Editing a nanobody against a YCII-related domain-containing protein

The starting design is a 125-residue nanobody with no reliably predicted position on its target, a YCII-related domain-containing protein. All structures and binding outcomes here are computed estimates, and none has been measured.

Target sequence: MDARQQLYLAVFVGSKDSAPMKAWLALSEDERRARERDGMAAWHAWVDRHREAIVELGGPLGKTKRIDTRGVADTANALGAFTIVRAASHDAAAALFEGHPHFTLFPGEAVEVMPILPVPGM

Starting design: QLQLQESGPGLVKPSETLSLTCTVSGGSVNDERYAWGWIRQPPGKGLEWIGHIDHSGDRLYNPSLENRVTISVDTSKNQFSLKLSSVTAADTAVYYCARFHKRTEDSPFPFFFYRGQGTLVTVSS

Here is the predicted structure of the unmutated complex.
């Protein structure tokens, strides 16, 4: 049963320069705390509602190091957090994140969902 | 590695105060990356976030409970606690202590959490 379901990486996307983040920073402290209270409640409800699909709850991502042929450098990207889920299809995996508090209550931009493909020859 | 262990009475009378303690090992309640708090699951229902507190004493509570909830941290014992006042049968649930990742200037995104094993608290006369 579970061996037929595919794993998907969900990445919570956003940046400090985004329009949602600018709007968030313009809120009063009381308004931000109210959004945080509602957002935390909504996010926990989301985790509970989808608990059987969540394989790895994941976590927030910190500062980025980029490694290429020129060596190691500090850089930035829009990858803020991740979760790994199982689902019967890519569309089903994406549907788990419809209306997610990341972008409905918190100042995230989107959730991007992609299948984790098998390693060739493994 | 990280372990969270709930302790406290399993039975509380209506109108009294529910009081639980969480002992943290494999981590520190003073770690500024985290907040520490409580979630609960009433029988046959989903998880409900109660609230959390960080190392500096900053608190955030579920609006539906905030007038009855107090969460405290004791850094010297590496513990944090829950008090929920004026309980009724509706407060019967499995209570979990939890660690939450904080939002920071460098990581403005929402919390993820790690939870303990849970302890059943029954409110009954």
């Amino acid at each position: 049963m579970d061996a037929r379901q595919q794993l998907y990486l969900a990445v919570f996307v956003g940046s400090k320069d985004s329009a949602p983040m600018k709007a968030w920073l313009a809120l009063s402290e009381d308004e931000r705390r109210a959004r945080e209270r509602d957002g935390m409640a909504a996010w926990h409800a989301w985790v509970d509602r989808h608990r059987e699909a969540i394989v790895e709850l994941g976590g927030p991502l910190g500062k980025t190091k980029r490694i290429d042929t020129r060596g190691v450098a500090d850089t930035a990207n829009a990858l803020g957090a991740f979760t790994i889920v199982r689902a019967a299809s890519h569309d089903a995996a994406a549907a788990l994140f419809e209306g997610h508090p990341h972008f409905t209550l918190f100042p995230g931009e989107a959730v991007e969902v992609m299948p984790i493909l098998p390693v060739p020859g493994m | 590695q990280l372990q969270l262990q709930e302790s406290g009475p399993g039975l509380v009378k209506p109108s009294e105060t529910l009081s639980l303690t969480c002992t943290v090992s494999g981590g520190s309640v003073n770690d500024e990356r985290y907040a520490w708090g409580w979630i609960r699951q009433p029988p046959g229902k989903g998880l409900e976030w109660i609230g959390h507190i960080d190392h500096s004493g900053d608190r955030l509570y579920n609006p539906s409970l905030e007038n009855r909830v107090t969460i405290s941290v004791d850094t010297s014992k590496n513990q944090f606690s829950l008090k929920l006042s004026s309980v009724t049968a509706a407060d019967t649930a499995v209570y979990y202590c939890a660690r939450f990742h904080k939002r920071t200037e460098d990581s403005p995104f929402p919390f993820f959490f790690y939870r303990g094993q849970g302890t059943l608290v029954t409110v009954s006369s």

Numbering runs sequentially along each chain, with no antibody scheme. Each step edits the template, meaning the best binder so far.

1. Do D58S in CDR2 and F113P in CDR3, where neither old residue has dependable contacts, help or harm predicted binding? Neither, really, so the template stays. P113 rests against target H44, while S58 finds no lasting partner.

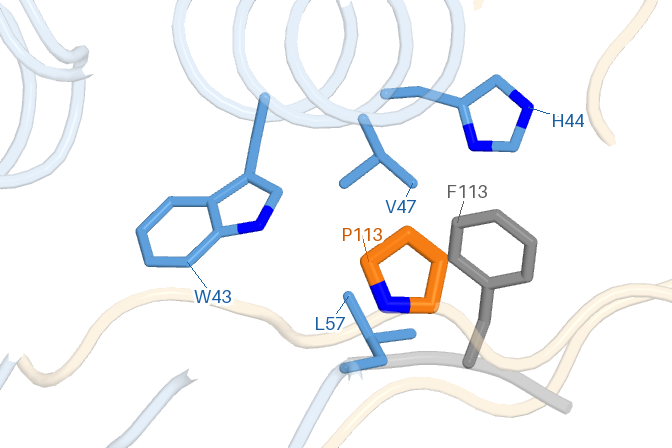
F113P is shown with target W43, H44, V47 and L57, the old side chain gray, the new one orange and the target's residues blue. The close-ups each come from a single predicted structure, whose polar contacts are dashed; only those that persist from model to model count as bonds in the text.

2. Is predicted binding enhanced by F100Y, at a CDR3 position with no settled contacts? Yes, greatly, and this becomes the template. Y100 lies against target M40 and H44 and hydrogen-bonds to H44. The added hydroxyl probably anchors the ring on this helix.

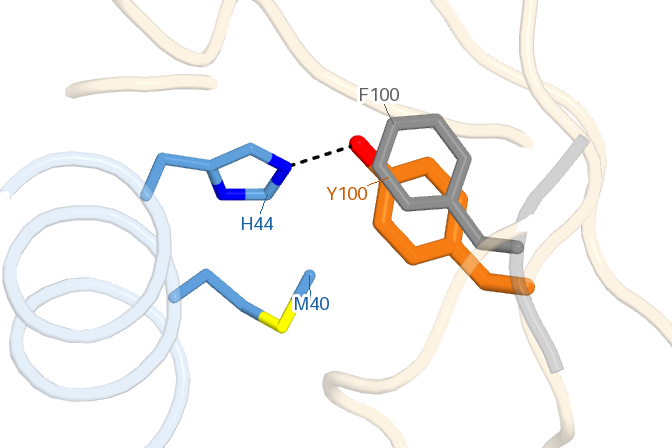
F100Y is shown with target M40 and H44.

3. Binder L60 in CDR2 touches target R33, E36 and R37, while binder S107 in CDR3 grazes target P60. Is modelled binding gained or reduced with L60D and S107G? Sharply reduced. D60 forms a salt bridge with target R33, and G107 has no steady contact. Losing leucine's packing may matter, but neither edit is isolated.

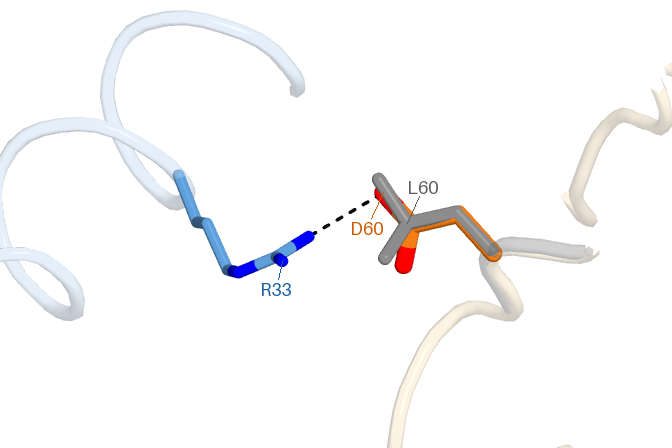
L60D appears beside target R33, with the old binder overlaid on the new pose.

4. Does L60I, replacing that same leucine against target R33, E36 and R37, help or harm predicted binding? It harms. I60 keeps target E36 and R37 but loses R33, suggesting that a side chain branched nearer the backbone fits this helix less well.

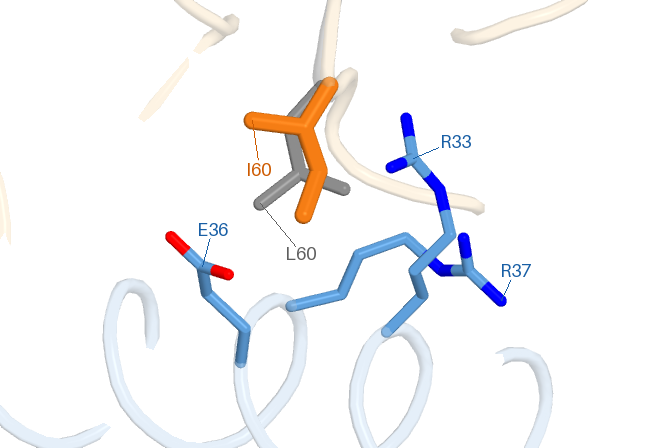
L60I is shown with target R33, E36 and R37.

5. Binder F112 in CDR3 nestles among target F12, W43, L57, G58, G59, P60 and A81. Is computed binding enhanced by F112I together with L60D at the helix contact? No, diminished. The binder shifts, and I112 touches only target W43 and H44. D60 pairs with target R33 but sits near negative E36. Lost aromatic packing and charge repulsion could both contribute.

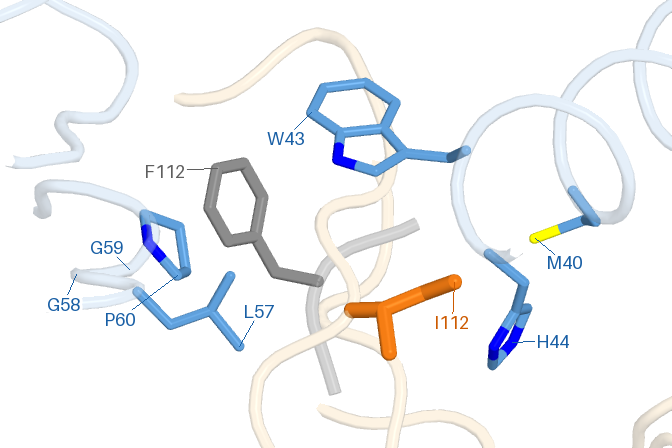
F112I is shown with target W43, H44 and L57 through P60.

6. Is predicted binding gained or reduced with Y100T, which removes the ring lying on target M40 and H44? Greatly reduced. T100 keeps M40 but loses both the packing and the hydrogen bond to H44. Threonine's hydroxyl apparently cannot reach far enough.

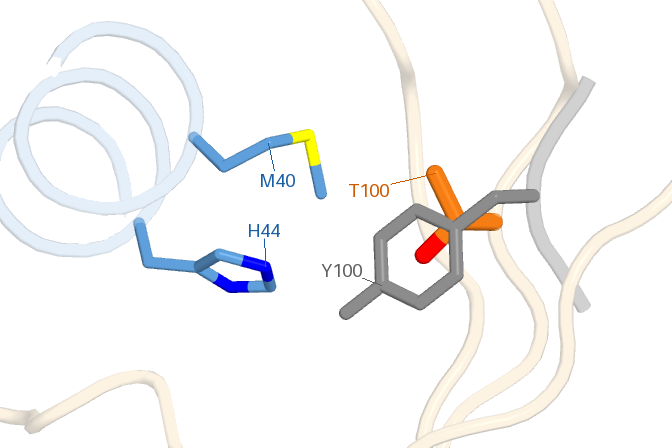
Y100T is shown with target M40 and H44.

7. Binder F109 in CDR3 touches target F12, G80, A81 and H102. Does F109I, with L60D again removing leucine from the helix, help or harm modelled binding? It harms. I109 retains only target G80 and H102. D60 forms salt bridges with target R33 and R37, but repulsion from E36 and the lost packing may outweigh them.

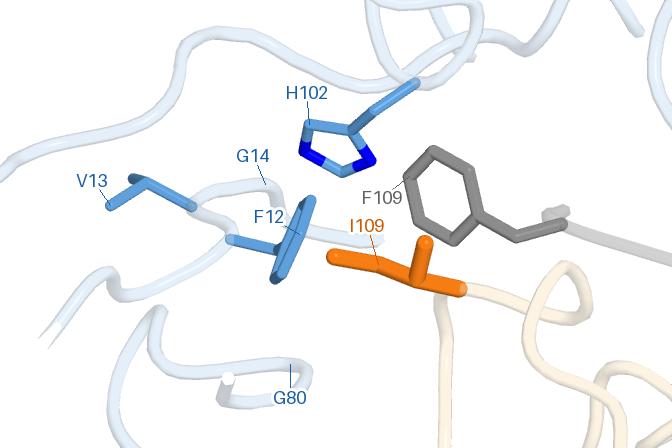
F109I appears with target F12, G80 and H102, the old binder overlaid on the new pose.

8. Binder R103 in CDR3 touches target W24 and pairs with target E36. Is predicted binding enhanced by R103S plus F109P, which removes the ring beside target H102? No, essentially unaltered, and the template stays. S103 has no steady partner, P109 meets target F106, and binder P108 gains target G14. These new contacts may offset the losses.

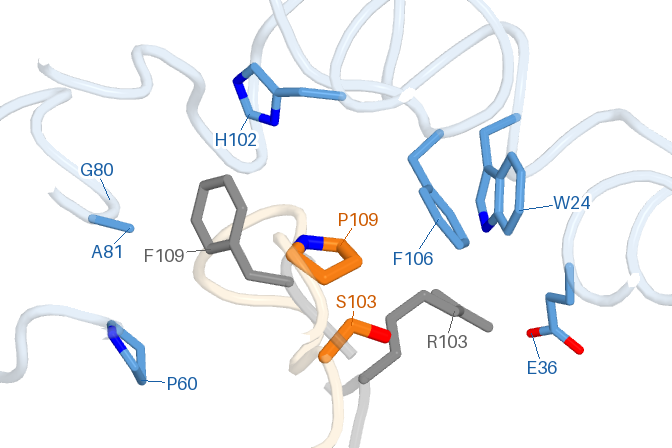
F109P and R103S are shown with target W24, E36, H102 and F106.

9. Binder F113 lies against target W43, H44, V47 and L57. Is computed binding gained or reduced with F113P plus L60E at the helix contact? Reduced. P113 keeps only target W43 and H44, while E60 trades leucine's packing for a negative charge near target E36. Repulsion is a plausible cause, though the edits come together.

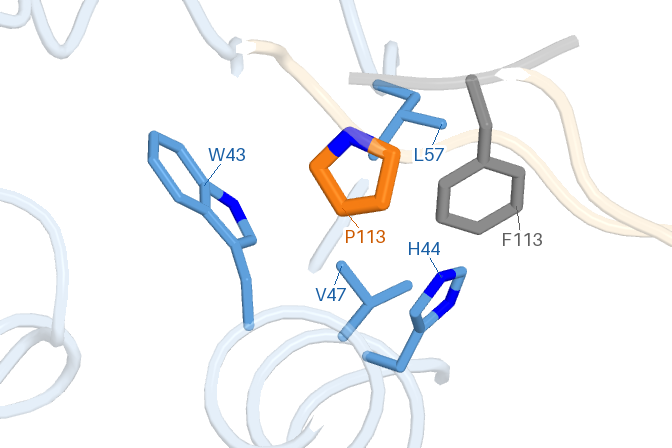
F113P is shown with target W43, H44, V47 and L57.

10. Binder S107 skims target P60, and binder F112 occupies the pocket beside target F12 and W43. Do S107T and F112Y help or harm predicted binding? They harm. T107 brushes target L61 and G80. Y112 hydrogen-bonds to target T83 and the F82 backbone but leaves F12 and W43. The polar gains may not repay the lost aromatic contacts.

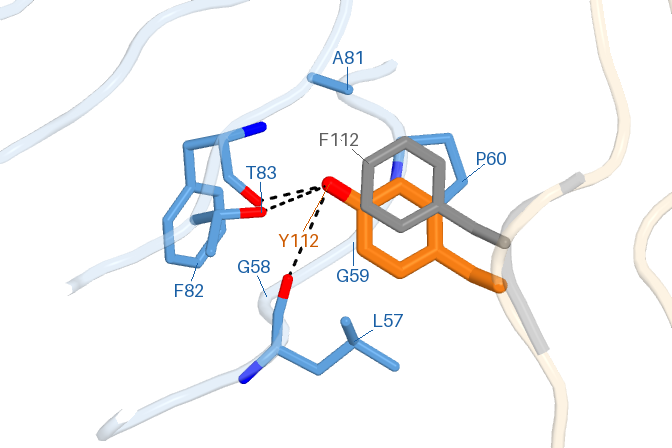
F112Y is shown with target L57, P60, A81, F82 and T83.

11. Is modelled binding enhanced by L60V and R103Q, replacing residues that between them touch target W24, R33, E36 and R37? No, greatly diminished. V60 only grazes target R37, and Q103 scarcely reaches target M21 and W24. Giving up helix packing and the E36 salt bridge together probably loosens this side of the interface.

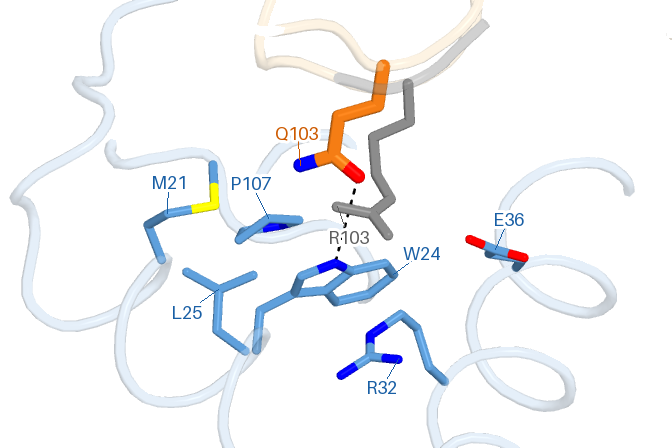
R103Q is shown with target M21, W24 and E36.

12. Is predicted binding gained or reduced with Y100I, at the tyrosine spanning target M40 and H44? Greatly reduced. Like threonine, isoleucine keeps only M40. A nonpolar contact there seems insufficient without the hydrogen bond to H44.

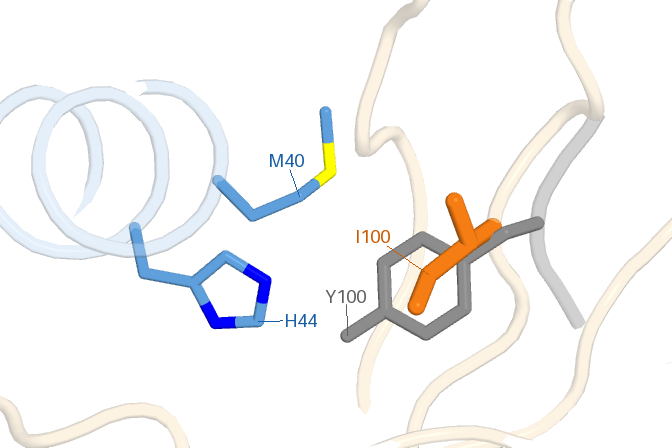
Y100I is shown with target M40 and H44.

13. Binder L60 still meets target R33, E36 and R37, and binder F113 covers target W43, H44, V47 and L57. Do L60R and F113P help or harm computed binding? They help, and both join the template. The binder shifts, R60 forms a salt bridge with target E36, and P113 touches target W43, H44 and V47. This design differs from step 9 only at position 60, which suggests that complementing E36 matters.

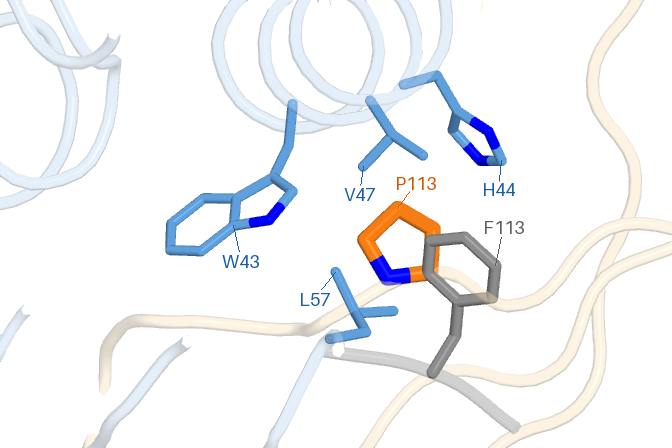
F113P is shown with target W43, H44, V47 and L57.

14. Binder F109 now rests on target M21, F106 and P107. Is predicted binding enhanced by F109R? No, diminished. R109 leaves that patch and hydrogen-bonds to the backbone of target L61. A charged side chain probably suits the nonpolar patch poorly.

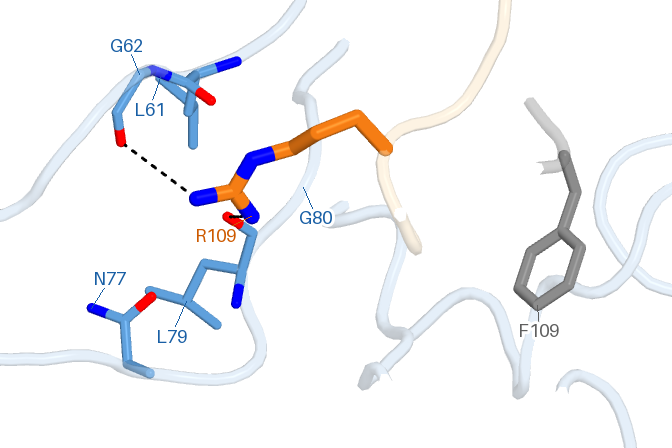
F109R appears with target L61, G62 and G80, the old binder overlaid on the new pose.

15. Binder F111 in CDR3 touches target M40 and F106, next to the patch under binder F109. Is modelled binding gained or reduced with F109W and F111E? Neither; it is about the same, so the template stays. W109 meets target H102 and P107. E111 retains target M40 and F106, perhaps explaining the tolerance.

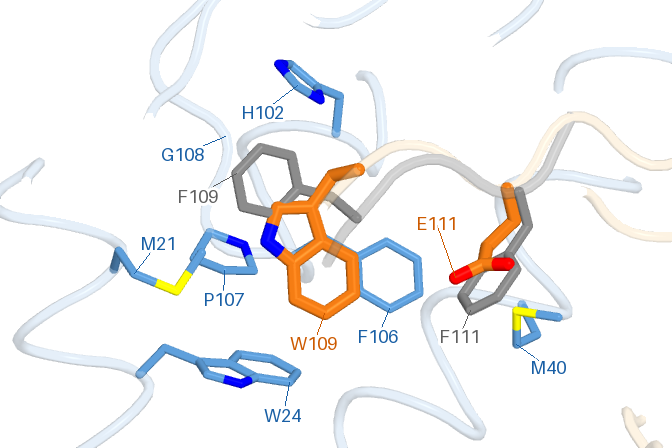
F109W and F111E are shown with target M40, H102, F106 and P107.

16. In CDR3, binder H101 touches target P60, while binder P110 brushes target W43, P60 and A81. Do H101Y and P110G help or harm predicted binding? They help, and both enter the template. Y101 covers target G59 and P60, G110 grazes target W43, and binder D106 gains a salt bridge with target K63. The larger ring, a more flexible loop or both could be responsible.

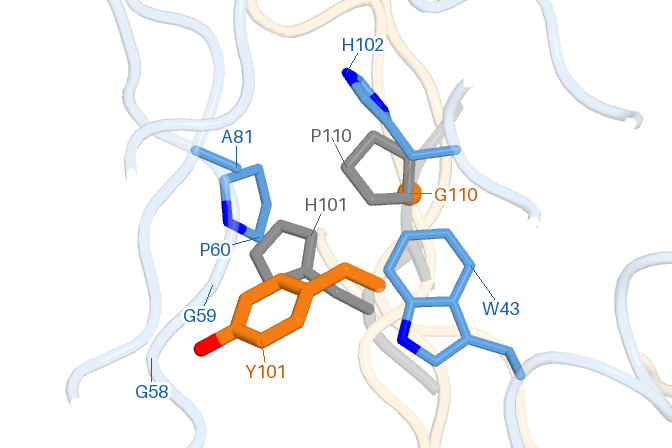
H101Y and P110G are shown with target W43, G59, P60 and A81.

17. Is computed binding enhanced by R60L, restoring leucine where arginine pairs with target E36? No, diminished. The binder shifts, and L60 lies against target R33, E36 and R37 without a salt bridge. This lone edit supports a contribution from arginine itself, probably through its charge.

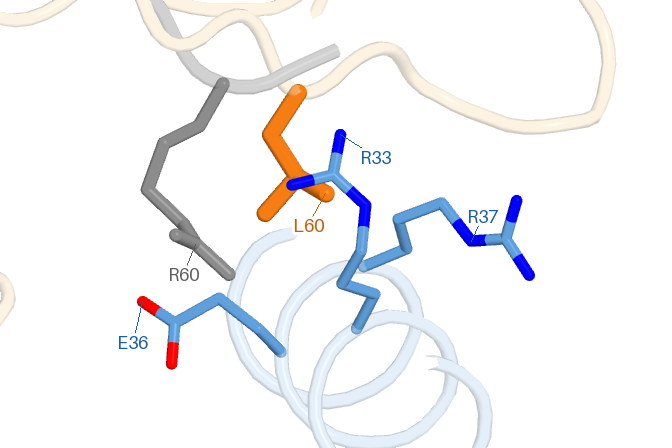
R60L is shown with target R33, E36 and R37.

The best design comes from step 16. It carries L60R, F100Y, H101Y, P110G and F113P, has a confidently modelled interface, and is predicted to bind far better than the start.

Final design: QLQLQESGPGLVKPSETLSLTCTVSGGSVNDERYAWGWIRQPPGKGLEWIGHIDHSGDRRYNPSLENRVTISVDTSKNQFSLKLSSVTAADTAVYYCARYYKRTEDSPFGFFPYRGQGTLVTVSS

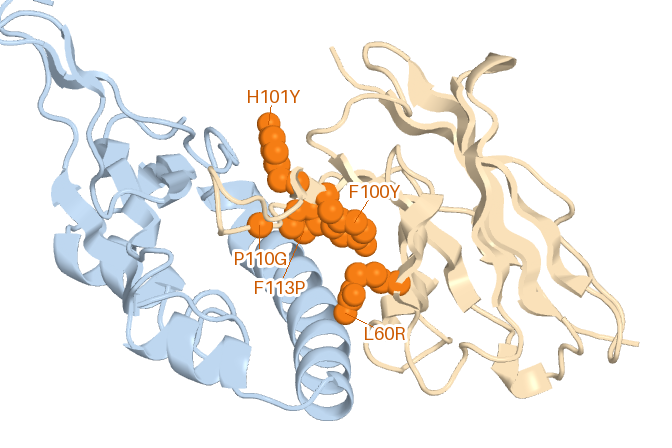
The whole final complex shows the target in pale blue, the binder in pale orange and the side chains that differ from the start as orange spheres.

The predictions favor a binder that grips the target's helical face from R33 to D48 and extends CDR3 over the neighboring strands and loops. The clearest preference is tyrosine at binder position 100, which covers target M40 and hydrogen-bonds to target H44. Arginine at binder position 60 complements target E36, and phenylalanine at binder position 112 suits the pocket lined by target F12, W43, L57 and A81. Binder Y101 and G110 are favored as a pair, while P113 is accommodated without proven benefit of its own. The framework contributes too, with binder W49 against target M40, and binder E66 and R115 pairing with target R33 and D48, respectively.

On the binder, the predictions argue against phenylalanine, threonine or isoleucine at 100, leucine or isoleucine in place of R60, and arginine at 109. Acids or valine at 60 and isoleucine or tyrosine at 112 also look unfavorable, though that evidence comes only from combined edits.